Design review of a minibinder against Rho termination factor

The target is the transcription termination factor Rho from Micrococcales bacteria, and the sequence used here may represent a single domain. The site combines a short strand, the loops beside it and one face of a helix.

Target sequence: MAKIATPVEGFTGHVAGVAFENGIGETDSLAALAYFRRQGYTVVQDEAEEPAFPEGDPSEKWTVGQLTAYAAAHGVNLGDAKKKDELLAALVPAAPAE

Starting design, a 92-residue minibinder: SPPPVLVVKVVGKKKNSVTMDYAASEGLLGARITAEGKPYPTAVPFDDVKTPDDLVAAAKKNLPNLKLTDELIKLIKEAYKKIKKLIDKARS

Predicted starting complex, target first:
């Protein structure tokens, strides 16, 4: 899935099957991406990825990256926590048993 | 090397214009409509448009903020006929 920005600021409409709102759209269509690149749209493409963190509450099974993403999404201040156990400690009061 | 691209432009009054493009590798008809100097870009699958009226309908659907005047409709149809002729020649 790639994010596309039109050169027309604030554009709302459809281009190459992609719905744009406020100049921003998303697509994984290779034909559309080729068109956008040729026409000078800004294309930010990343590989298809799983969600930033699993559904449910934080646990020891999550990676540091998943715990960090969860904290950012839920507004949890991690301070200087870097290790997994420090991250879990910052999140545990909100993480009931599964 | 870049794929071959067919391009046509039709210019009207009051800073109205329509530029259309087509690249076989993309399979898309691009249409950049300029209405009184303001740009309204869109593109549709080539196979979805068989007549000039089809392109006008697509522009109305895809560009909700564009006011389609009689002149713009005429320019859109004119640009489509021109690029369709070039596409058909290239595919023969």
């Amino acid at each position: 899935m790639a994010k596309i920005a039109t050169p027309v600021e604030g554009f709302t409409g459809h281009v190459a099957g992609v719905a744009f709102e406020n100049g921003i759209g998303e697509t994984d269509s290779l034909a559309a991406l080729a068109y956008f690149r040729r026409q000078g749209y800004t294309v930010v493409q990343d590989e298809a990825e799983e969600p930033a963190f699993p559904e449910g509450d934080p646990s020891e099974k999550w990676t540091v990256g998943q715990l960090t993403a969860y904290a950012a999404a839920h507004g949890v201040n991690l301070g200087d926590a870097k290790k997994k156990d420090e991250l879990l400690a910052a999140l545990v009061p909100a993480a009931p048993a599964e | 090397s870049p794929p071959p691209v067919l391009v046509v432009k039709v210019v009207g009054k009051k800073k109205n214009s329509v530029t259309m493009d087509y690249a076989a590798s993309e399979g898309l008809l691009g249409a950049r409509i300029t209405a009184e100097g303001k740009p309204y870009p869109t593109a549709v699958p080539f196979d979805d448009v068989k007549t000039p009226d089809d392109l006008v309908a697509a522009a109305k659907k895809n560009l909700p903020n564009l006011k389609l005047t009689d002149e713009l409709i005429k320019l859109i149809k004119e640009a489509y006929k021109k690029i369709k002729k070039l596409i058909d020649k290239a595919r023969s």

All structures and binding effects described here are computed predictions, and none has been measured in an experiment.

In the starting design, the binder's fourth strand runs along the target's strand, with hydrogen bonds from binder Thr42 and Ala43 to the backbone of target His14 and Ala16. Binder Asn62 also meets His14. Binder Pro39, Pro41 and Leu63 cover the target's loop residues Val8 and Phe11. Toward the target's helix, binder Leu28 and Glu26 rest against Tyr35, while binder Asp21 and Glu26 form salt bridges with Arg38. Each mutant is made from the running best and compared with it.

Leu28Phe, in the binder's third strand, leaves predicted binding essentially unchanged. Leucine lies against target Ala16 and Tyr35, and phenylalanine keeps both while reaching Ala31 and Ala32 on the helix. Nearby, binder Glu26 gains packing against target Arg38 but loses its hydrogen bond to the Tyr35 backbone. The ring appears to fit without bringing a net benefit, and the starting design remains the running best.

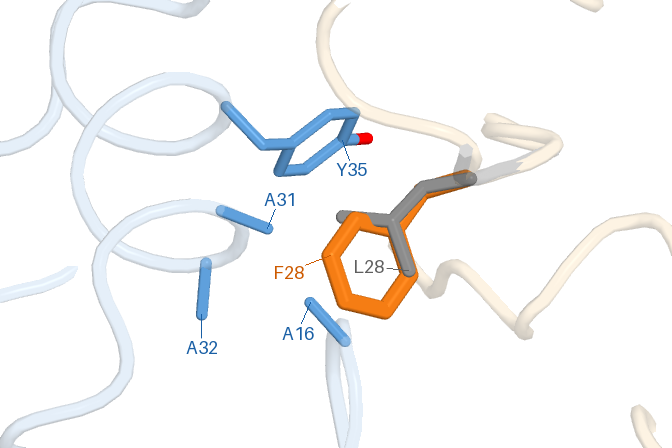
Leu28Phe, with the old side chain in gray, the new one in orange, and target Ala16, Ala31, Ala32 and Tyr35 in blue. Here and below, any dashes link polar atoms that lie close in one sampled model; only those that persist from model to model count as bonds in the text.

The Pro4Glu mutant is expected to be a stronger binder. This position lies in the binder's N-terminal loop, where neither residue makes lasting contact with the target, so the contacts do not explain the gain. An effect on charge or loop flexibility is possible. The change is carried forward in the new running best.

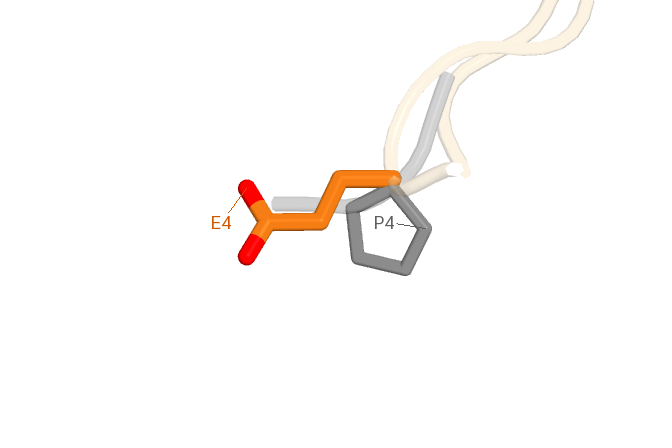
Pro4Glu, with no target residue close enough to be drawn.

Leu28Gln ranks far worse. Glutamine still touches target Ala16 but gives up the leucine's contact with Tyr35. Since phenylalanine is tolerated here and keeps that contact, the likely requirement is a nonpolar surface against the tyrosine ring, which a polar amide supplies poorly. Leu28 stays.

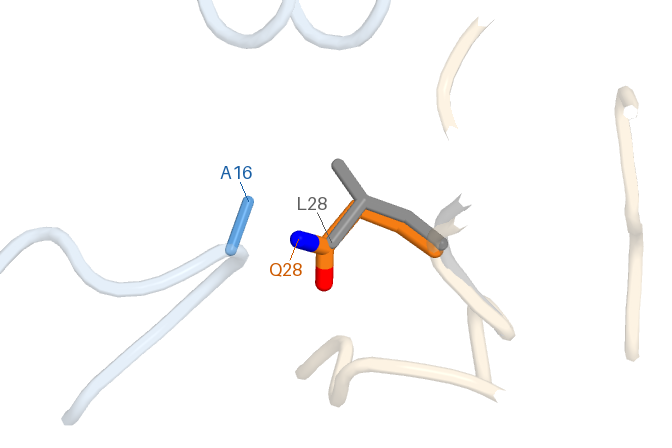
Leu28Gln beside target Ala16, with the old binder laid onto the new pose.

With Pro64Ile, predicted binding is reduced. Both residues only graze target Thr12 and Gly13 from a binder loop, so no lost contact accounts for the result. Proline restricts the backbone and may help shape the stretch that carries binder Asn62 and Leu63 to the target. The change is dropped.

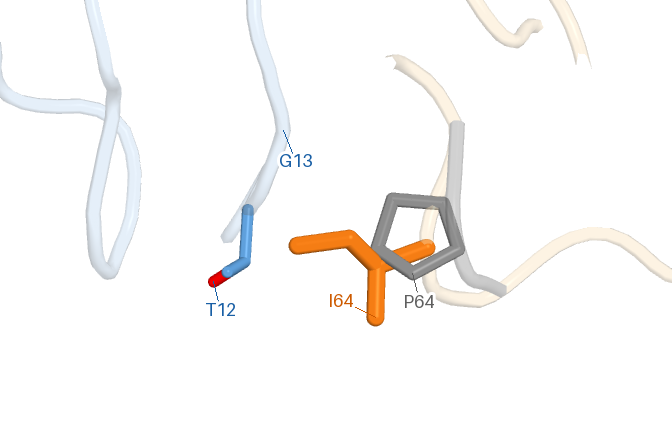
Pro64Ile with target Thr12 and Gly13.

Pro3Tyr outperforms the running best in silico. Like its neighbor in the N-terminal loop, this position has no persistent contact with the target before or after the change. The gain cannot be assigned to new aromatic packing at the interface, and its cause is unclear. The running best now carries Pro3Tyr + Pro4Glu.

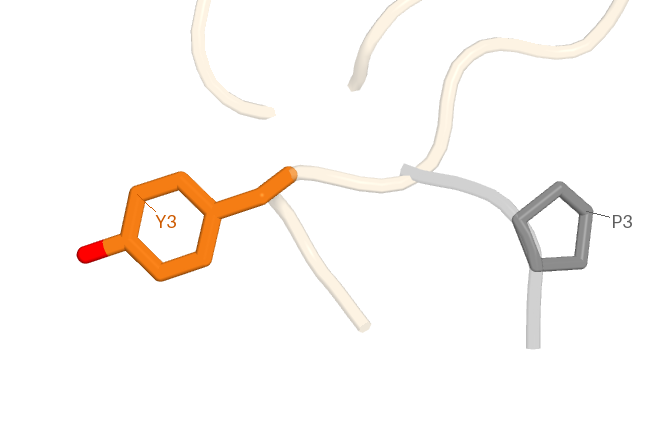
Pro3Tyr, with the old binder laid onto the new pose and no target residue near enough to draw.

Asn62Leu, in the binder's first helix, is expected to give a weaker binder. Both residues sit against target His14 and form a backbone-to-backbone hydrogen bond with it, so the contacts leave the loss unexplained. A polar amide may simply suit the surroundings of the histidine better than a hydrocarbon does. Asn62 is retained.

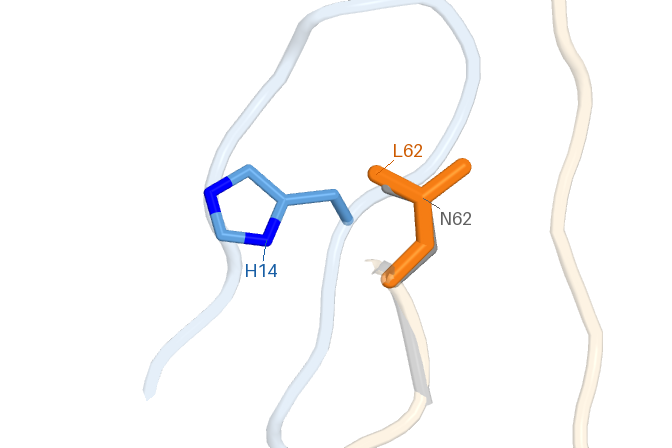
Asn62Leu next to target His14.

Predicted binding is sharply reduced by Thr42Ile, in the binder's fourth strand. Threonine forms a hydrogen bond to the backbone of target His14, whereas isoleucine only brushes His14, Val15 and Tyr35. Binder Pro41 picks up contact with target Val15, but this does not compensate. Isoleucine keeps threonine's branched shape and lacks its hydroxyl, which suggests that the polar bond matters, although the extra bulk may also contribute. The mutant is set aside.

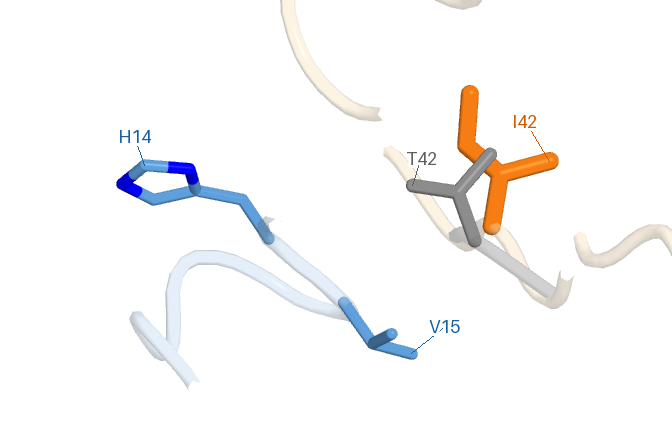
Thr42Ile with target His14 and Val15.

Thr42Phe also underperforms by a wide margin in silico. The bond to target His14 again disappears, and the ring makes only glancing contact with His14, Val15 and Tyr35. Both replacements are larger and nonpolar, so together they point to a need for a small hydrogen-bonding residue beside the target's backbone. Thr42 stays.

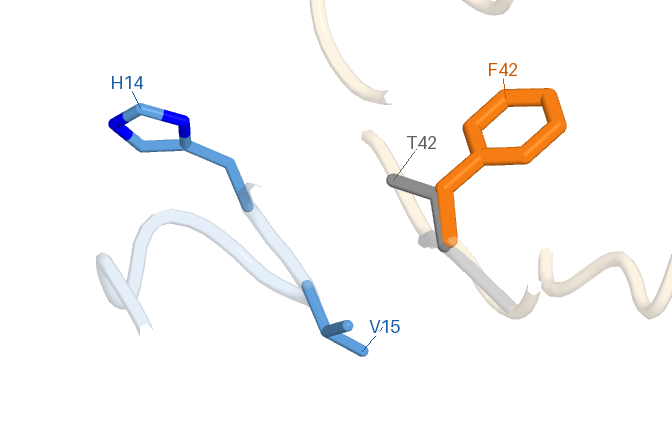
Thr42Phe with target His14 and Val15.

Ala43Val, at the next position along the strand, ranks far worse. Alanine pairs its backbone with that of target Ala16 and tucks its methyl group against Ala16 and Tyr35. The mutant cannot be placed reliably on the target, so its contacts are unknown. A plausible reading is that valine's branched side chain needs more room than the paired strands allow. The running best keeps alanine.

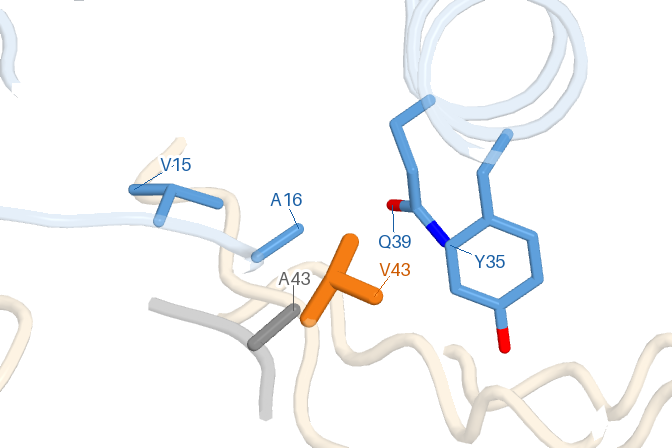
Ala43Val among target Val15, Ala16, Tyr35 and Gln39.

The Pro41Ile mutant is expected to be a much weaker binder. Proline, also in the fourth strand, rests against target Val8 and Phe11, and isoleucine keeps only Val8. Proline rings often sit well against aromatic side chains, so the loss of Phe11 suggests that shape matters here as well as hydrophobicity. The change is not kept.

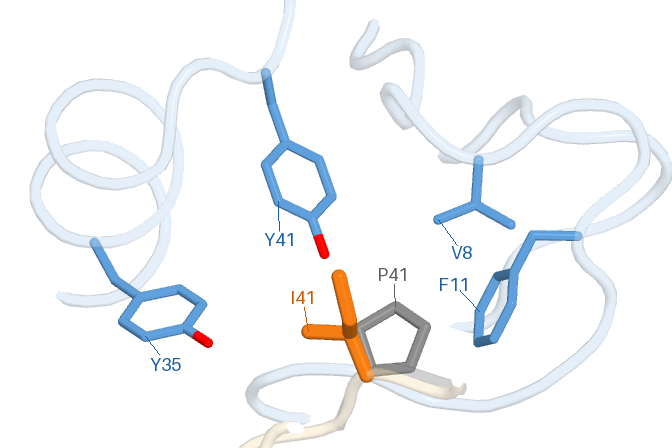
Pro41Ile with target Val8, Phe11, Tyr35 and Tyr41.

Pro39Ile greatly reduces predicted binding. The original proline lies against target Val8, while the mutant has no dependable bound arrangement to inspect. Isoleucine could in principle make a similar nonpolar contact, so proline may be contributing through its compactness or its restraint on the fourth strand's backbone. Pro39 remains.

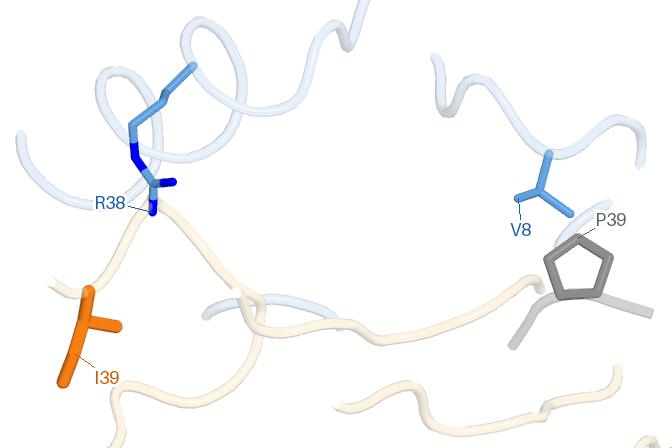
Pro39Ile near target Val8 and Arg38, with the mutant laid onto the earlier design's pose.

Gly30Trp, in the binder's third strand, ranks far below the running best. Glycine makes only faint contact with target Tyr35, and with tryptophan the binder's position on the target becomes uncertain. The indole probably crowds a place where the chains approach closely, a reminder that sparse contact need not mean spare room. Glycine is kept.

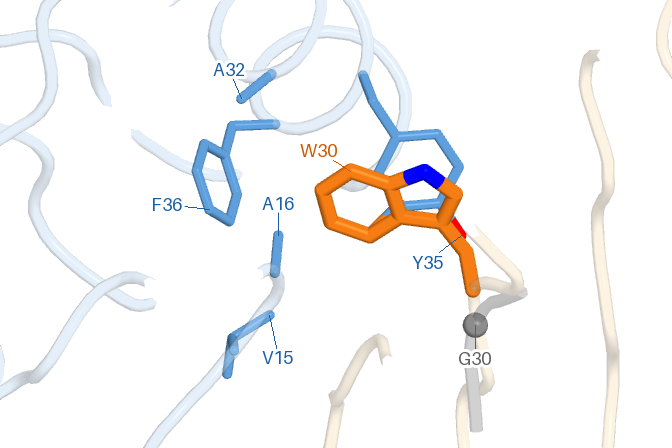
Gly30Trp with target Val15, Ala16, Ala32, Tyr35 and Phe36.

Glu26Val underperforms heavily in silico. In the running best, this loop glutamate lies along target Ala34, Tyr35 and Arg38 and forms a salt bridge with the arginine. No trustworthy placement emerges for the mutant. Valine has neither the charge nor the reach of glutamate, and either loss could be responsible. Glu26 stays.

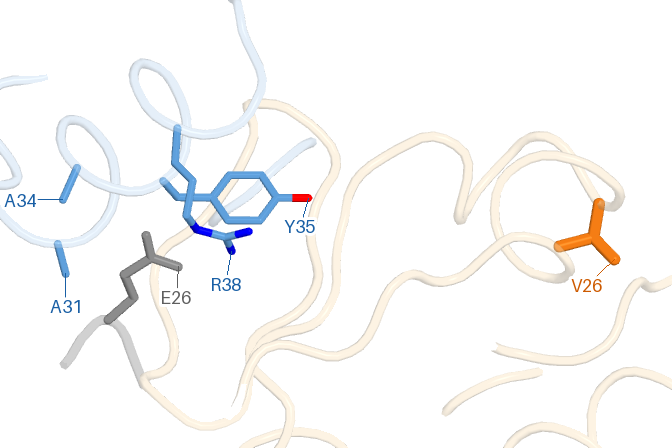
Glu26Val with target Ala31, Ala34, Tyr35 and Arg38, the mutant laid onto the earlier design's pose.

With Pro41Asp, predicted binding is again much reduced. Proline's packing against target Val8 and Phe11 gives way to marginal contact with Phe11, His14, Val15 and Tyr41, and binder Pro39 also loses its contact with Val8. A carboxylate is probably costly to bury against this nonpolar patch. Since isoleucine also fares poorly, the loss of proline's shape may matter as well. The change is discarded.

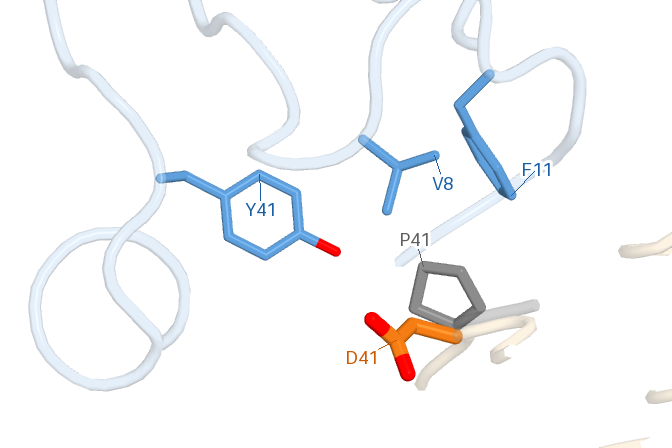
Pro41Asp with target Val8, Phe11 and Tyr41.

Glu71Asp, in the binder's second helix, improves predicted binding. It shortens the side chain by a methylene group and preserves the negative charge. Neither residue engages the target consistently, so the contacts offer no explanation. The mutant becomes the running best, with Pro3Tyr + Pro4Glu + Glu71Asp.

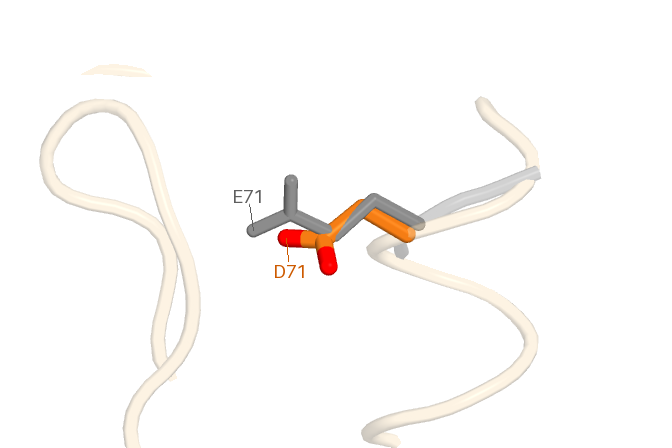
Glu71Asp, with no target residue within drawing distance.

Leu28Phe, repeated on this running best, ranks about the same. As before, the ring adds target Ala31 and Ala32 to the leucine's contacts with Ala16 and Tyr35, this time without altering contacts elsewhere. The repeat supports the inference that covering Tyr35 matters and that reaching farther along the helix adds little. Leucine is retained.

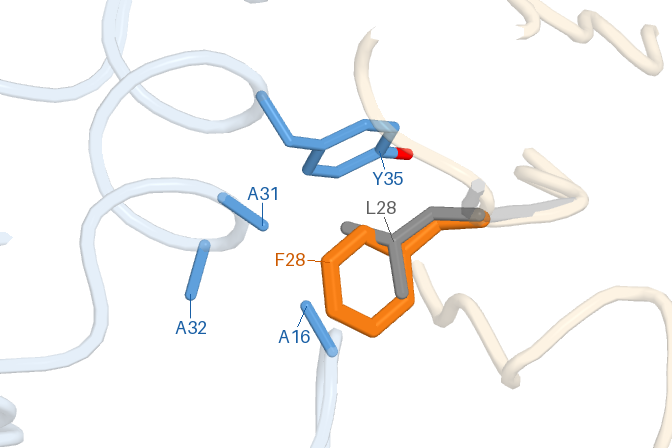
Leu28Phe with target Ala16, Ala31, Ala32 and Tyr35.

Asn65Asp is expected to yield a weaker binder. The asparagine in this binder loop only skims target Thr12, and the aspartate does the same, so the contacts do not reveal a cause. The two residues are similar in size, which makes the added charge or the lost amide a possible reason. The running best stands.

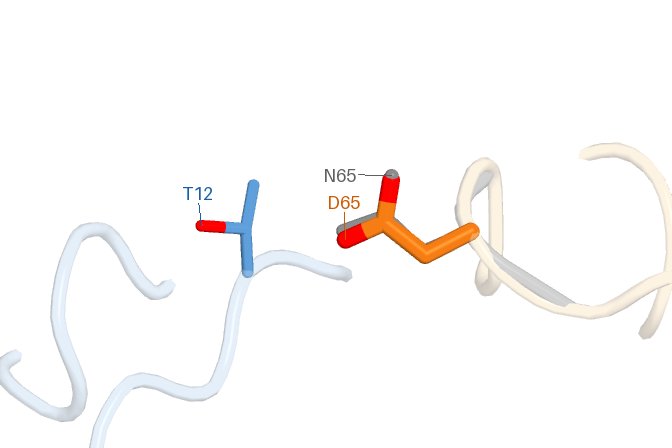
Asn65Asp beside target Thr12.

The best design overall is Pro3Tyr + Pro4Glu + Glu71Asp. It ranks far better than the starting design, and its interface is predicted with confidence. That interface is nearly the original one, apart from the absence of the hydrogen bond between binder Glu26 and the backbone of target Tyr35.

Final sequence: SPYEVLVVKVVGKKKNSVTMDYAASEGLLGARITAEGKPYPTAVPFDDVKTPDDLVAAAKKNLPNLKLTDDLIKLIKEAYKKIKKLIDKARS

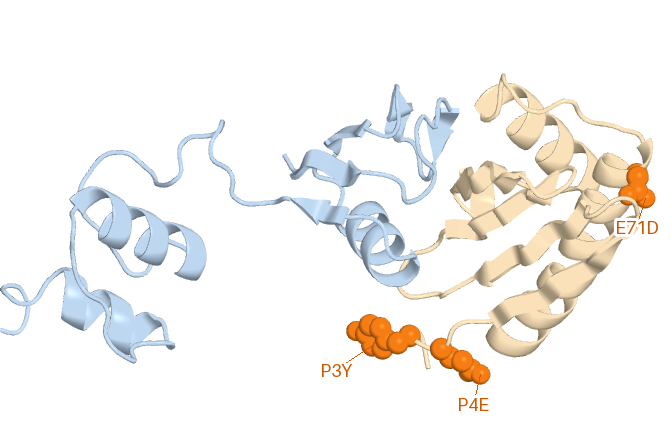
The whole final complex, with the target in pale blue, the binder in pale orange, and the side chains from Pro3Tyr + Pro4Glu + Glu71Asp as orange spheres.

For this target, the predictions favor a binder strand that fits closely against target His14 to Ala16, with a small hydrogen-bonding residue such as threonine at binder position 42 and alanine at 43. They favor prolines at binder positions 39 and 41 over the target's Val8 and Phe11 patch. Along the target's helix, they favor leucine or phenylalanine at binder position 28 against Tyr35, glycine at 30, and glutamate at 26 to pair with Arg38. Binder Val5, Asp21 and Leu63 also contribute contacts, but their preferences are untested.

The changes predicted to cost most are added bulk at binder positions 30 and 43, larger nonpolar residues at 42, a polar residue at 28, valine at 26, and replacement of Pro39 or Pro41. Binder Asn62, Pro64 and Asn65 are also preferred to the alternatives tried, by smaller margins. The predicted gains come from binder Tyr3, Glu4 and Asp71, none of which holds a steady contact with the target, so the predictions favor preserving this interface and exploring the positions outside it.